# An antibody interface with a bacterial CsbD-like protein

The target was a bacterial CsbD-like domain-containing protein. Its binding site combined helices and loops, offering basic side chains and exposed backbone to an antibody Fv.

Target sequence: MQNNNKSIKDDWVKITRIIKARFKKITDDNIESMEENLELLTDHLQSIYGYTKDRADKELEKLKASIHAATKPKKKVSSKNEVSPNDTQQV

Starting heavy and light chains: VH: QVQLVQSGAEVKKPGASVKVSCKASGYTFTDHNINWVRQAPRQGLEWMGMIHPRFGTTRYAQKFKDRVTMTRDTSTSTVYMELSSLRSEDTAVYYCARFNNREPDYGLDYWGQGTLVTVSS VL: DIVMTQTPLSLSVTPGQPASISCRSSESLVSSDGYTYLYWYLHKPGQPPQLLIYLASNRASGVPDRFSGSGSGTDFTLKISRVEAEDVGVYYCMQDSDAHDTFGGGTKVEIK

The predicted pose of the binder on its target:
């Protein structure tokens, strides 16, 4: 389970990297204008890439799958020398 | 039946401007980007920039960014490319081309017939 | 900008023989979506350029199957299995990976 504020900020750095790796025409200023609201990416995809709304929506959904894979919680190290089995731990 | 029809040849003096038009038909004008590519005598193809007709968004090659302006008129399905401060090196055939960005990205699939711009004193 | 380098600068080919044109990019053209943003165009004398190959290896509509594209990353090849008289012209690779599209310098194909 993620801490909301800290996880969102860490995730946004990873999200930014994923956006720029896929959409190299999108600038840092474009990403900043989104104010960490990923749904605003579709506006940039339409205006910068010239995608239709339908394609922009599809591209965002594909990107969300990549973001989900890259931002999955990792095992946390407990104060004891134990490792949680699987991705089942809650902190 | 996709067509891009360009305006006719132009002769200009150094320092003047030229505005080339490109009228699109046979598809939804606002769905695809229009790119401008030129070829000077005995040289290769050179990308100048593009415009997205729906939003008027432009992107220009660094070489031309201070001299080129691309605009569109959605009511006439026409794109314009204006190049200012002309020099003799700007003598070229100028092409408009549609970038088909329906998924997947098919590239510059239809081209205008080209517009010869001659810059001479 | 991504630099596109074509070799050779020209080819003189006997009709019916194969031709091969190389294109190299200064950066990888593979996107995280799995597509490779590399295109091939033919500029025949007296005609506008025409699209031959999109996304590295796909023939555009109406392009004969003697044309094939291959390659990945930074190294790409256009092959013509049997050159015909109508194939004469200048071949260009192009990338659409980053903010500015760039063409290769071109490869002129002639019949000898």
């Amino acid at each position: 389970m993620q801490n909301n504020n800290k996880s969102i900020k860490d995730d946004w750095v990873k999200i930014t990297r994923i956006i720029k790796a896929r959409f190299k025409k999108i600038t840092d200023d474009n990403i900043e204008s989104m104010e960490e609201n990923l749904e605003l990416l579709t506006d940039h995809l339409q205006s910068i890439y010239g995608y239709t709304k339908d394609r922009a929506d599809k591209e965002l959904e594909k990107l969300k799958a990549s973001i989900h894979a890259a931002t999955k919680p990792k095992k946390k190290v407990s104060s004891k020398n134990e490792v949680s089995p699987n991705d089942t731990q809650q902190v | 039946q996709v067509q891009l029809v360009q305006s006719g040849a132009e002769v200009k003096k150094p320092g003047a401007s030229v505005k080339v038009s490109c009228k699109a038909s046979g598809y939804t004008f606002t769905d695809h980007n229009i790119n401008w590519v030129r070829q000077a005598p005995r040289q290769g193809l050179e990308w100048m920039g593009m415009i997205h007709p729906r939003f008027g968004t432009t992107r220009y090659a660094q070489k031309f960014k201070d001299r080129v302006t691309m605009t569109r008129d959605t009511s006439t399905s026409t794109v314009y490319m204006e190049l200012s401060s002309l020099r003799s090196e700007d003598t070229a055939v100028y092409y408009c081309a549609r970038f088909n960005n329906r998924e997947p990205d098919y590239g510059l699939d239809y081209w205008g017939q080209g517009t010869l711009v001659t810059v001479s004193s | 900008d991504i630099v596109m380098t074509q070799t050779p600068l020209s080819l003189s080919v006997t009709p019916g023989q194969p031709a091969s044109i190389s294109c190299r990019s200064s950066e990888s053209l593979v996107s995280s979506d799995g597509y490779t943003y590399l295109y091939w165009y033919l500029h025949k004398p007296g005609q506008p350029p025409q699209l031959l190959i999109y996304l590295a290896s796909n023939r555009a509509s109406g392009v004969p199957d003697r044309f094939s594209g291959s390659g990945s990353g930074t190294d790409f090849t256009l092959k013509i299995s049997r050159v015909e008289a109508e194939d004469v012209g200048v071949y260009y690779c192009m990338q659409d990976s980053d903010a500015h599209d760039t063409f290769g310098g071109g490869t002129k194909v002639e019949i000898k």

All structures and binding outcomes here were computed, and none came from an assay. Numbering runs sequentially along each chain. Antibody residues are marked heavy or light, and unmarked residues belong to the target.

At the start, heavy CDR-H2 lay against the stretch from Gln46 to Gly50, while heavy CDR-H3 reached from Tyr49 to the helix bearing Arg55 and Lys62. Light-chain aspartates formed salt bridges with Arg22 and Lys25. Each design was built on the running best and compared with it, beginning with this antibody.

## The target's helices and the Lys25 loop

The first design put serine in place of heavy Asp31 and lysine in place of heavy Phe55. After these changes, predicted affinity was far lower. The aspartate had only grazed Gly50 and Thr52, whereas the phenylalanine had rested against Gln46 and Ser47. A flexible, charged lysine may have replaced that ring poorly, but no reliable structure emerged to show it.

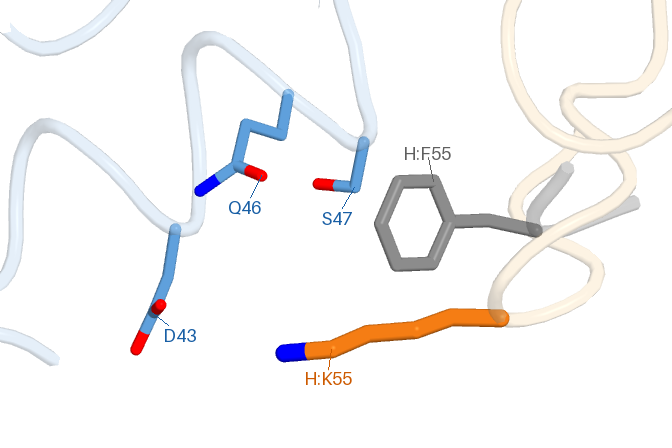
Lysine (orange) in place of heavy Phe55 (gray), with target Asp43, Gln46 and Ser47 in blue. In every panel, a dashed line is a polar contact in that particular model; a bond that most other predictions lack is treated as absent in the text.

With tyrosine in place of heavy Glu103 and glutamate in place of light Asp96, the next design's affinity was predicted to sink far below the running best. The original residues had formed salt bridges with Lys62 and Lys25, respectively. Tyrosine removed one charge and glutamate moved the other outward, so both pairings may have suffered, although the new contacts were uncertain.

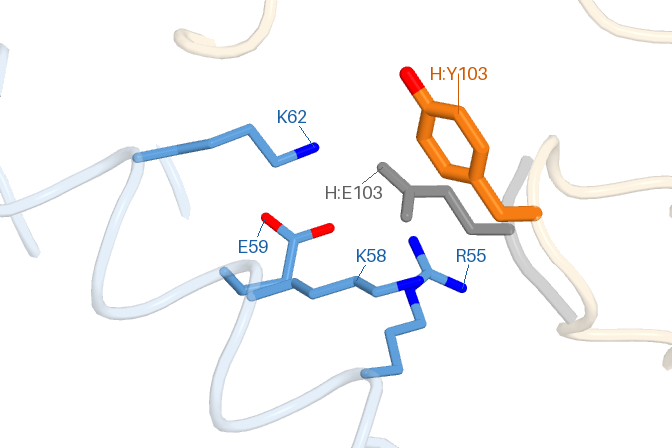
Tyrosine in place of heavy Glu103, overlaid on the earlier pose near Arg55, Glu59 and Lys62.

Leucine in place of heavy Phe55, histidine in place of heavy Glu103 and tryptophan in place of light Ser31 strongly disfavored modelled binding. Together they removed the ring beside Gln46 and the acid paired with Lys62, and added bulk where serine had brushed Ala21 and Arg22. Their separate effects could not be told apart.

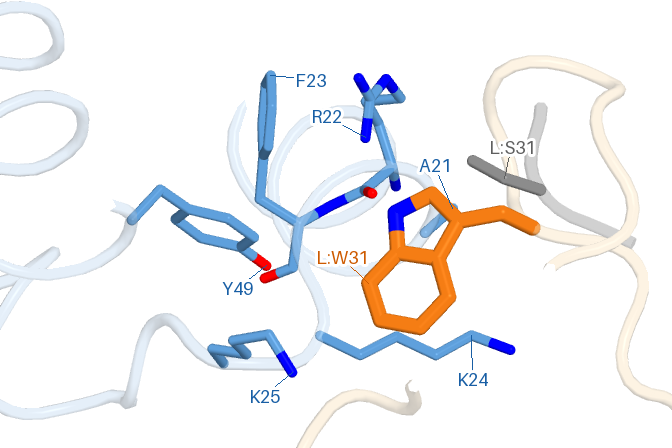
Tryptophan in place of light Ser31, overlaid on the earlier pose near Ala21, Arg22 and Lys24.

After leucine went in place of heavy Arg59 and asparagine in place of light Ser32, computed affinity was much lower. The arginine had lain against Lys25 despite their like charges and hydrogen-bonded to the Ile48 backbone, while the serine had scarcely reached Ala21 and Arg22. Losing that bond may have outweighed any relief of repulsion, though the complex could not be modelled reliably.

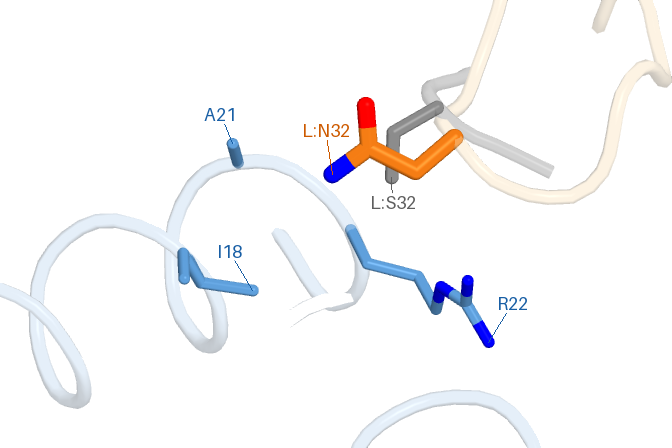
Asparagine in place of light Ser32, beside Ile18, Ala21 and Arg22.

The design with histidine in place of heavy Asn101 and asparagine in place of light Asp96 fell far below the running best in predicted affinity. Heavy Asn101 had hydrogen-bonded to the backbone of Tyr49 and Gly50, and light Asp96 had paired with Lys25. Neutralizing that aspartate was a plausible cost, but no dependable pose was available to check.

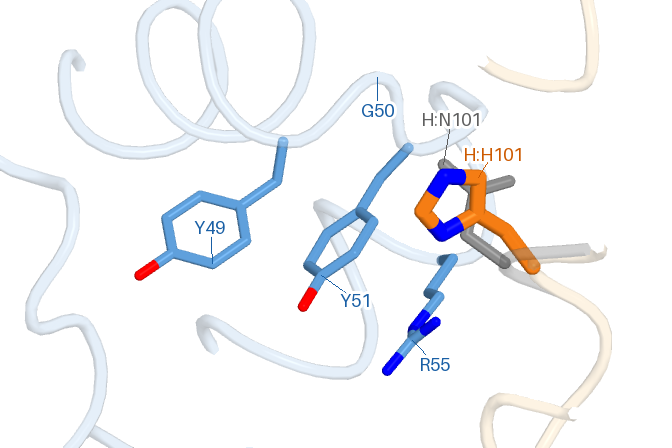
Histidine in place of heavy Asn101, overlaid on the earlier pose near Tyr49, Gly50, Tyr51 and Arg55.

Aspartate in place of heavy Asn33, valine in place of heavy Thr57 and glycine in place of heavy Arg59 weighed heavily against predicted binding. Valine lacked the hydroxyl that had bonded to the Ser47 backbone, and glycine had no side chain to reach Ile48. The aspartate added charge at a faint contact with Tyr49. With the new arrangement uncertain, the missing hydrogen bonds were only a likely explanation.

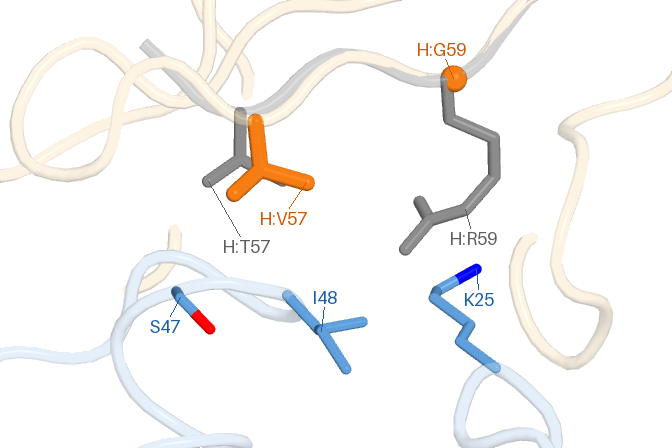
Valine in place of heavy Thr57 and glycine in place of heavy Arg59, overlaid on the earlier pose near Lys25, Ser47 and Ile48.

## The light-chain rim and the contacts around Arg55

After valine was put in place of light Ser31 and glutamine in place of light Ser97, expected affinity was far lower. Both serines had made only marginal contact, the first with Ala21 and Arg22 and the second with Lys24. Those contacts did not explain so large a loss.

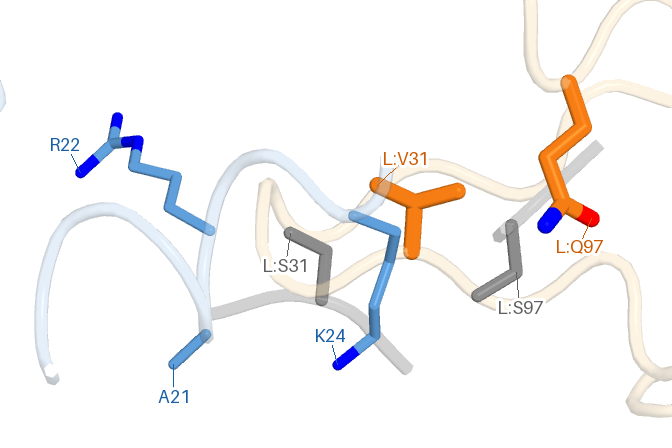
Valine in place of light Ser31 and glutamine in place of light Ser97, beside Ala21, Arg22 and Lys24.

With lysine in place of heavy Arg59 and tyrosine in place of light Ser31, affinity was predicted to drop far below the running best. Lysine kept the positive charge near Lys25 but may have been too short for the bond to Ile48. Tyrosine could also have crowded the rim near Arg22. No trustworthy structure distinguished these possibilities.

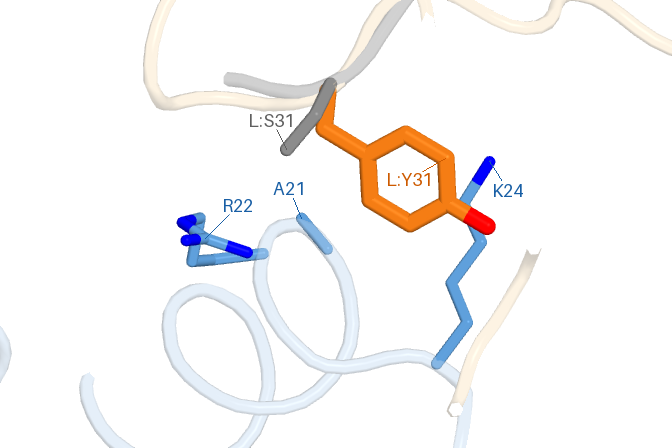
Tyrosine in place of light Ser31, overlaid on the earlier pose near Ala21, Arg22 and Lys24.

Proline in place of heavy Asp105, threonine in place of light Ser31 and phenylalanine in place of light Ser97 greatly disfavored computed binding. Proline could not keep the salt bridge with Arg55 and may have reshaped the loop. The light-chain changes enlarged two peripheral residues, whose new contacts remained unresolved.

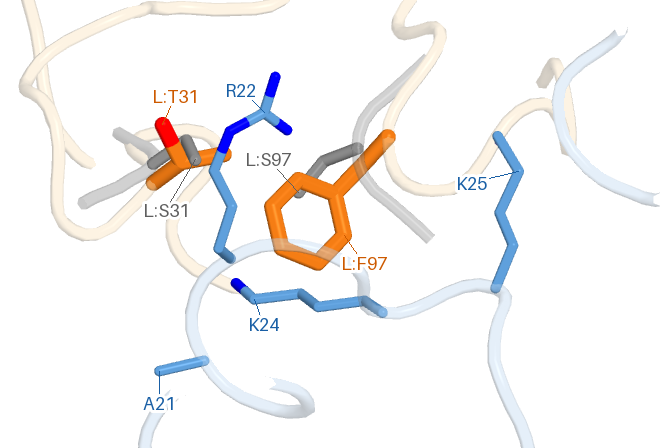
Threonine in place of light Ser31 and phenylalanine in place of light Ser97, overlaid on the earlier pose near Ala21, Arg22 and Lys24.

The next design carried glutamine in place of heavy His52, leucine in place of heavy Asp105 and tyrosine in place of light Ser31. After these changes, modelled affinity was much lower. The histidine ring that had rested on Tyr49 and Gly50 was gone, as was the acid paired with Arg55, and the rim again held a bulky residue. Any of these could have contributed, and the pose was indeterminate.

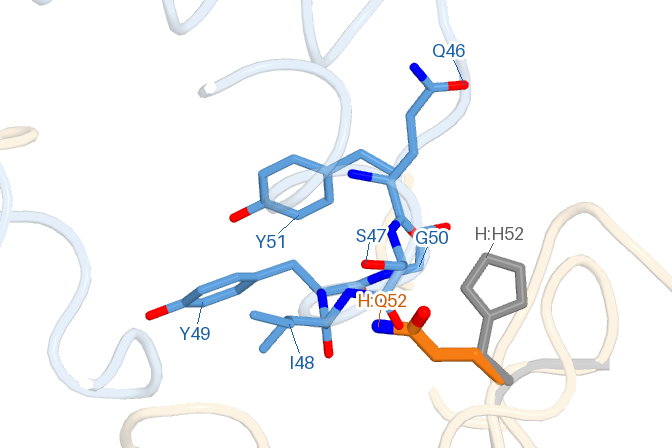
Glutamine in place of heavy His52, overlaid on the earlier pose along Gln46 to Tyr51.

With histidine in place of heavy Asn101 and asparagine in place of light Ser31, predicted affinity rose above the running best, and both changes were carried forward. The histidine kept the bond to the Tyr49 backbone and its own backbone's bond to Arg55, lost the one to Gly50, and settled against Tyr51. Light Asn31 lay against Arg22 and hydrogen-bonded to its backbone, to which light Ser32 also gained a bond.

A small amide seemed well suited to this exposed backbone, although neither change was tested alone. The same histidine had appeared earlier alongside asparagine in place of light Asp96, which suggested that the missing acid had contributed to that loss.

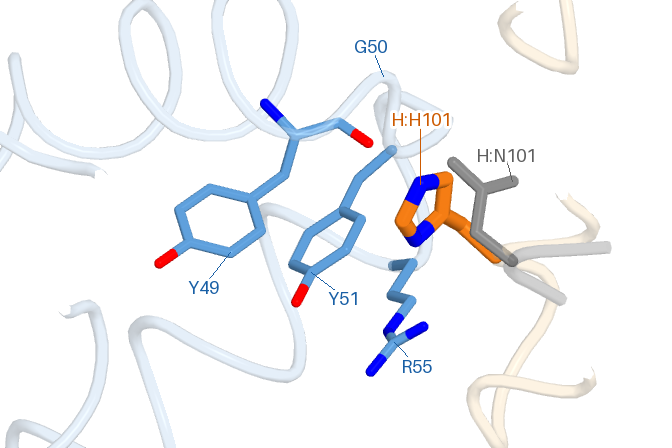
Histidine in place of heavy Asn101, beside Tyr49, Gly50, Tyr51 and Arg55.

## The Gly50 loop and its surroundings

Tyrosine in place of heavy His52, with serine in place of both heavy Phe55 and heavy Glu103, strongly disfavored predicted binding. In the running best, heavy His52 had touched Gly50 and hydrogen-bonded to its backbone. The antibody now sat differently, with the tyrosine against Ser47 and neither serine in lasting contact. Losing the phenylalanine's packing and the Lys62 salt bridge may have allowed that shift.

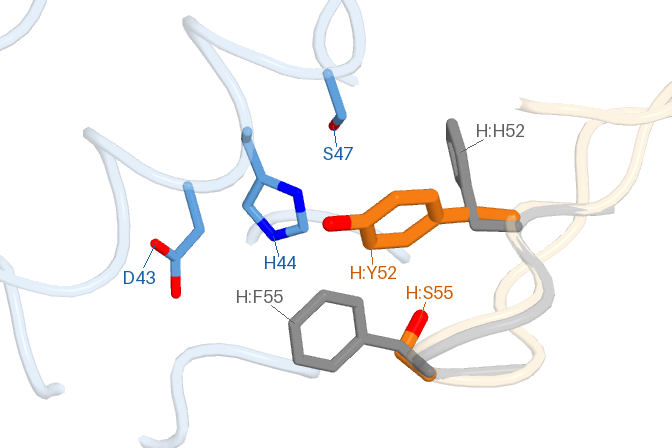
Tyrosine in place of heavy His52 and serine in place of heavy Phe55, with the earlier antibody overlaid on the new pose near Asp43, His44 and Ser47.

After glutamate went in place of heavy Asn33, histidine in place of heavy Phe55 and threonine in place of light Asp98, computed affinity was far lower. The changes put a charge near Tyr49, made the ring beside Gln46 and Ser47 more polar, and altered a residue whose backbone had bonded to Lys25. No credible complex emerged to indicate which mattered most.

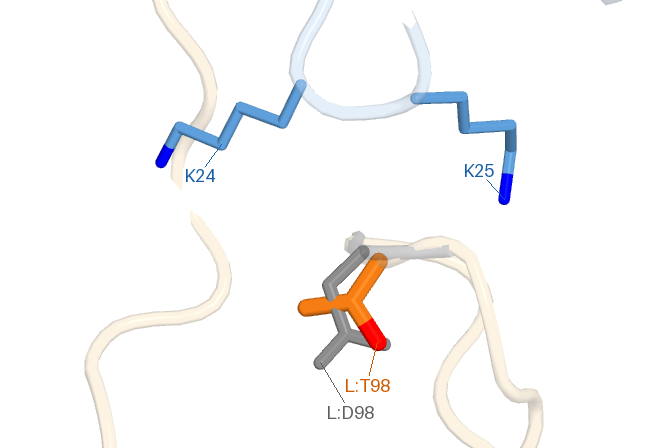
Threonine in place of light Asp98, overlaid on the earlier pose near Lys24 and Lys25.

The design with phenylalanine in place of heavy His52 and asparagine in place of both light Ser32 and light Asp98 sank far below the running best in predicted affinity. The phenylalanine met Gln46 and Ser47 instead of Gly50. Light Asn32 bonded to the backbone of Ala21 but no longer to that of Arg22, and light Asn98 hardly reached Lys25. Heavy Arg54 gained a hydrogen bond to Gln46, but heavy Thr57 lost its bond to Ser47 and heavy Arg59 left Lys25, suggesting a broadly disturbed fit.

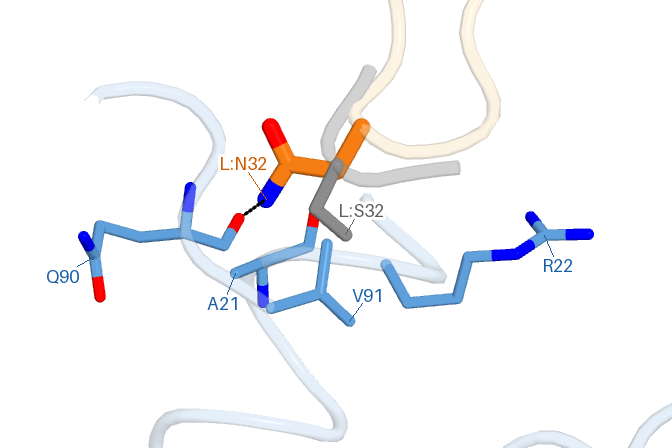
Asparagine in place of light Ser32, with Ala21, Arg22, Gln90 and Val91.

Valine in place of heavy His52, asparagine in place of heavy His101 and valine in place of heavy Arg102 strongly favored predicted binding, and this design became the running best. Heavy Val52 nestled against Gly50 without a hydrogen bond, and the restored heavy Asn101 kept the contacts with Tyr49, Tyr51 and Arg55. Heavy Val102 made no stable contact where arginine had grazed Arg55, while the backbone of light Asp96 gained a bond to Lys25.

A compact side chain may have fitted the Gly50 loop better, and removing a positive charge near Arg55 may have eased repulsion. No design isolated either effect.

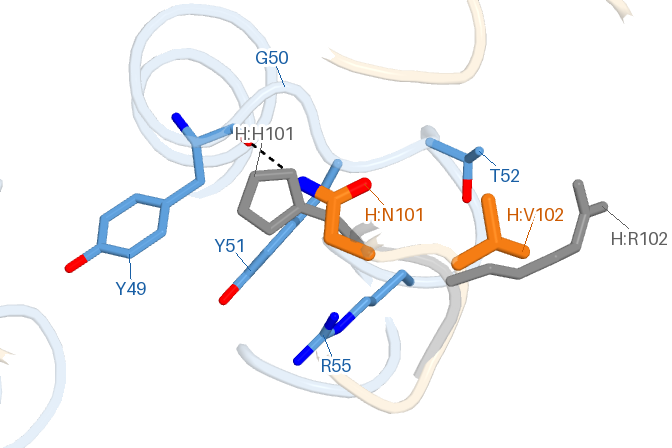
Asparagine in place of heavy His101 and valine in place of heavy Arg102, beside Tyr49, Tyr51 and Arg55.

## The whole interface

That last design was the best overall, with a confidently modelled interface and predicted binding far better than the starting antibody's. It differed from the start by valine in place of heavy His52, valine in place of heavy Arg102 and asparagine in place of light Ser31.

Final sequences: VH: QVQLVQSGAEVKKPGASVKVSCKASGYTFTDHNINWVRQAPRQGLEWMGMIVPRFGTTRYAQKFKDRVTMTRDTSTSTVYMELSSLRSEDTAVYYCARFNNVEPDYGLDYWGQGTLVTVSS VL: DIVMTQTPLSLSVTPGQPASISCRSSESLVNSDGYTYLYWYLHKPGQPPQLLIYLASNRASGVPDRFSGSGSGTDFTLKISRVEAEDVGVYYCMQDSDAHDTFGGGTKVEIK

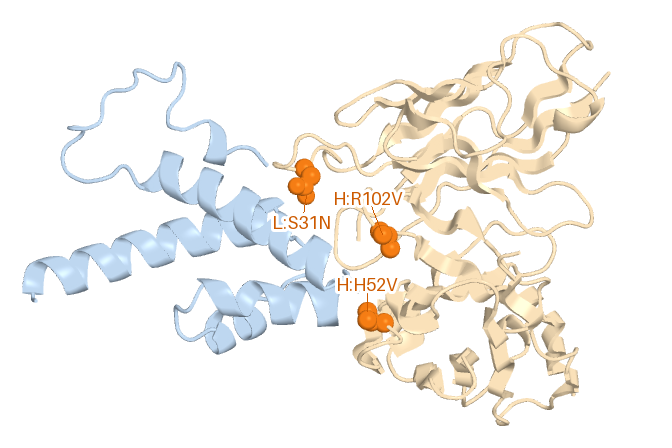
The final complex, with the target pale blue, the antibody pale orange and the side chains that differ from the start as orange spheres.

The predictions favored acids facing the target's basic residues: light Asp33 at Arg22, light Asp96 at Lys25, heavy Asp105 at Arg55 and heavy Glu103 at Lys62. They also favored hydrogen bonds to exposed target backbone, from heavy Thr57 to Ser47, heavy Arg59 to Ile48, heavy Asn33 and heavy Asn101 to Tyr49, and light Asn31 to Arg22. The preferred design had an aromatic ring at heavy position 55, a compact hydrophobic residue at heavy 52 and no charge at heavy 102.

The predictions disfavored designs that removed salt-bridging acids, replaced heavy Phe55 or heavy Arg59, put an acid at heavy 33 or a larger ring at heavy 52, or placed aromatic or beta-branched residues at light 31. Because every design combined changes, these preferences were firmer for the combinations than for any single position.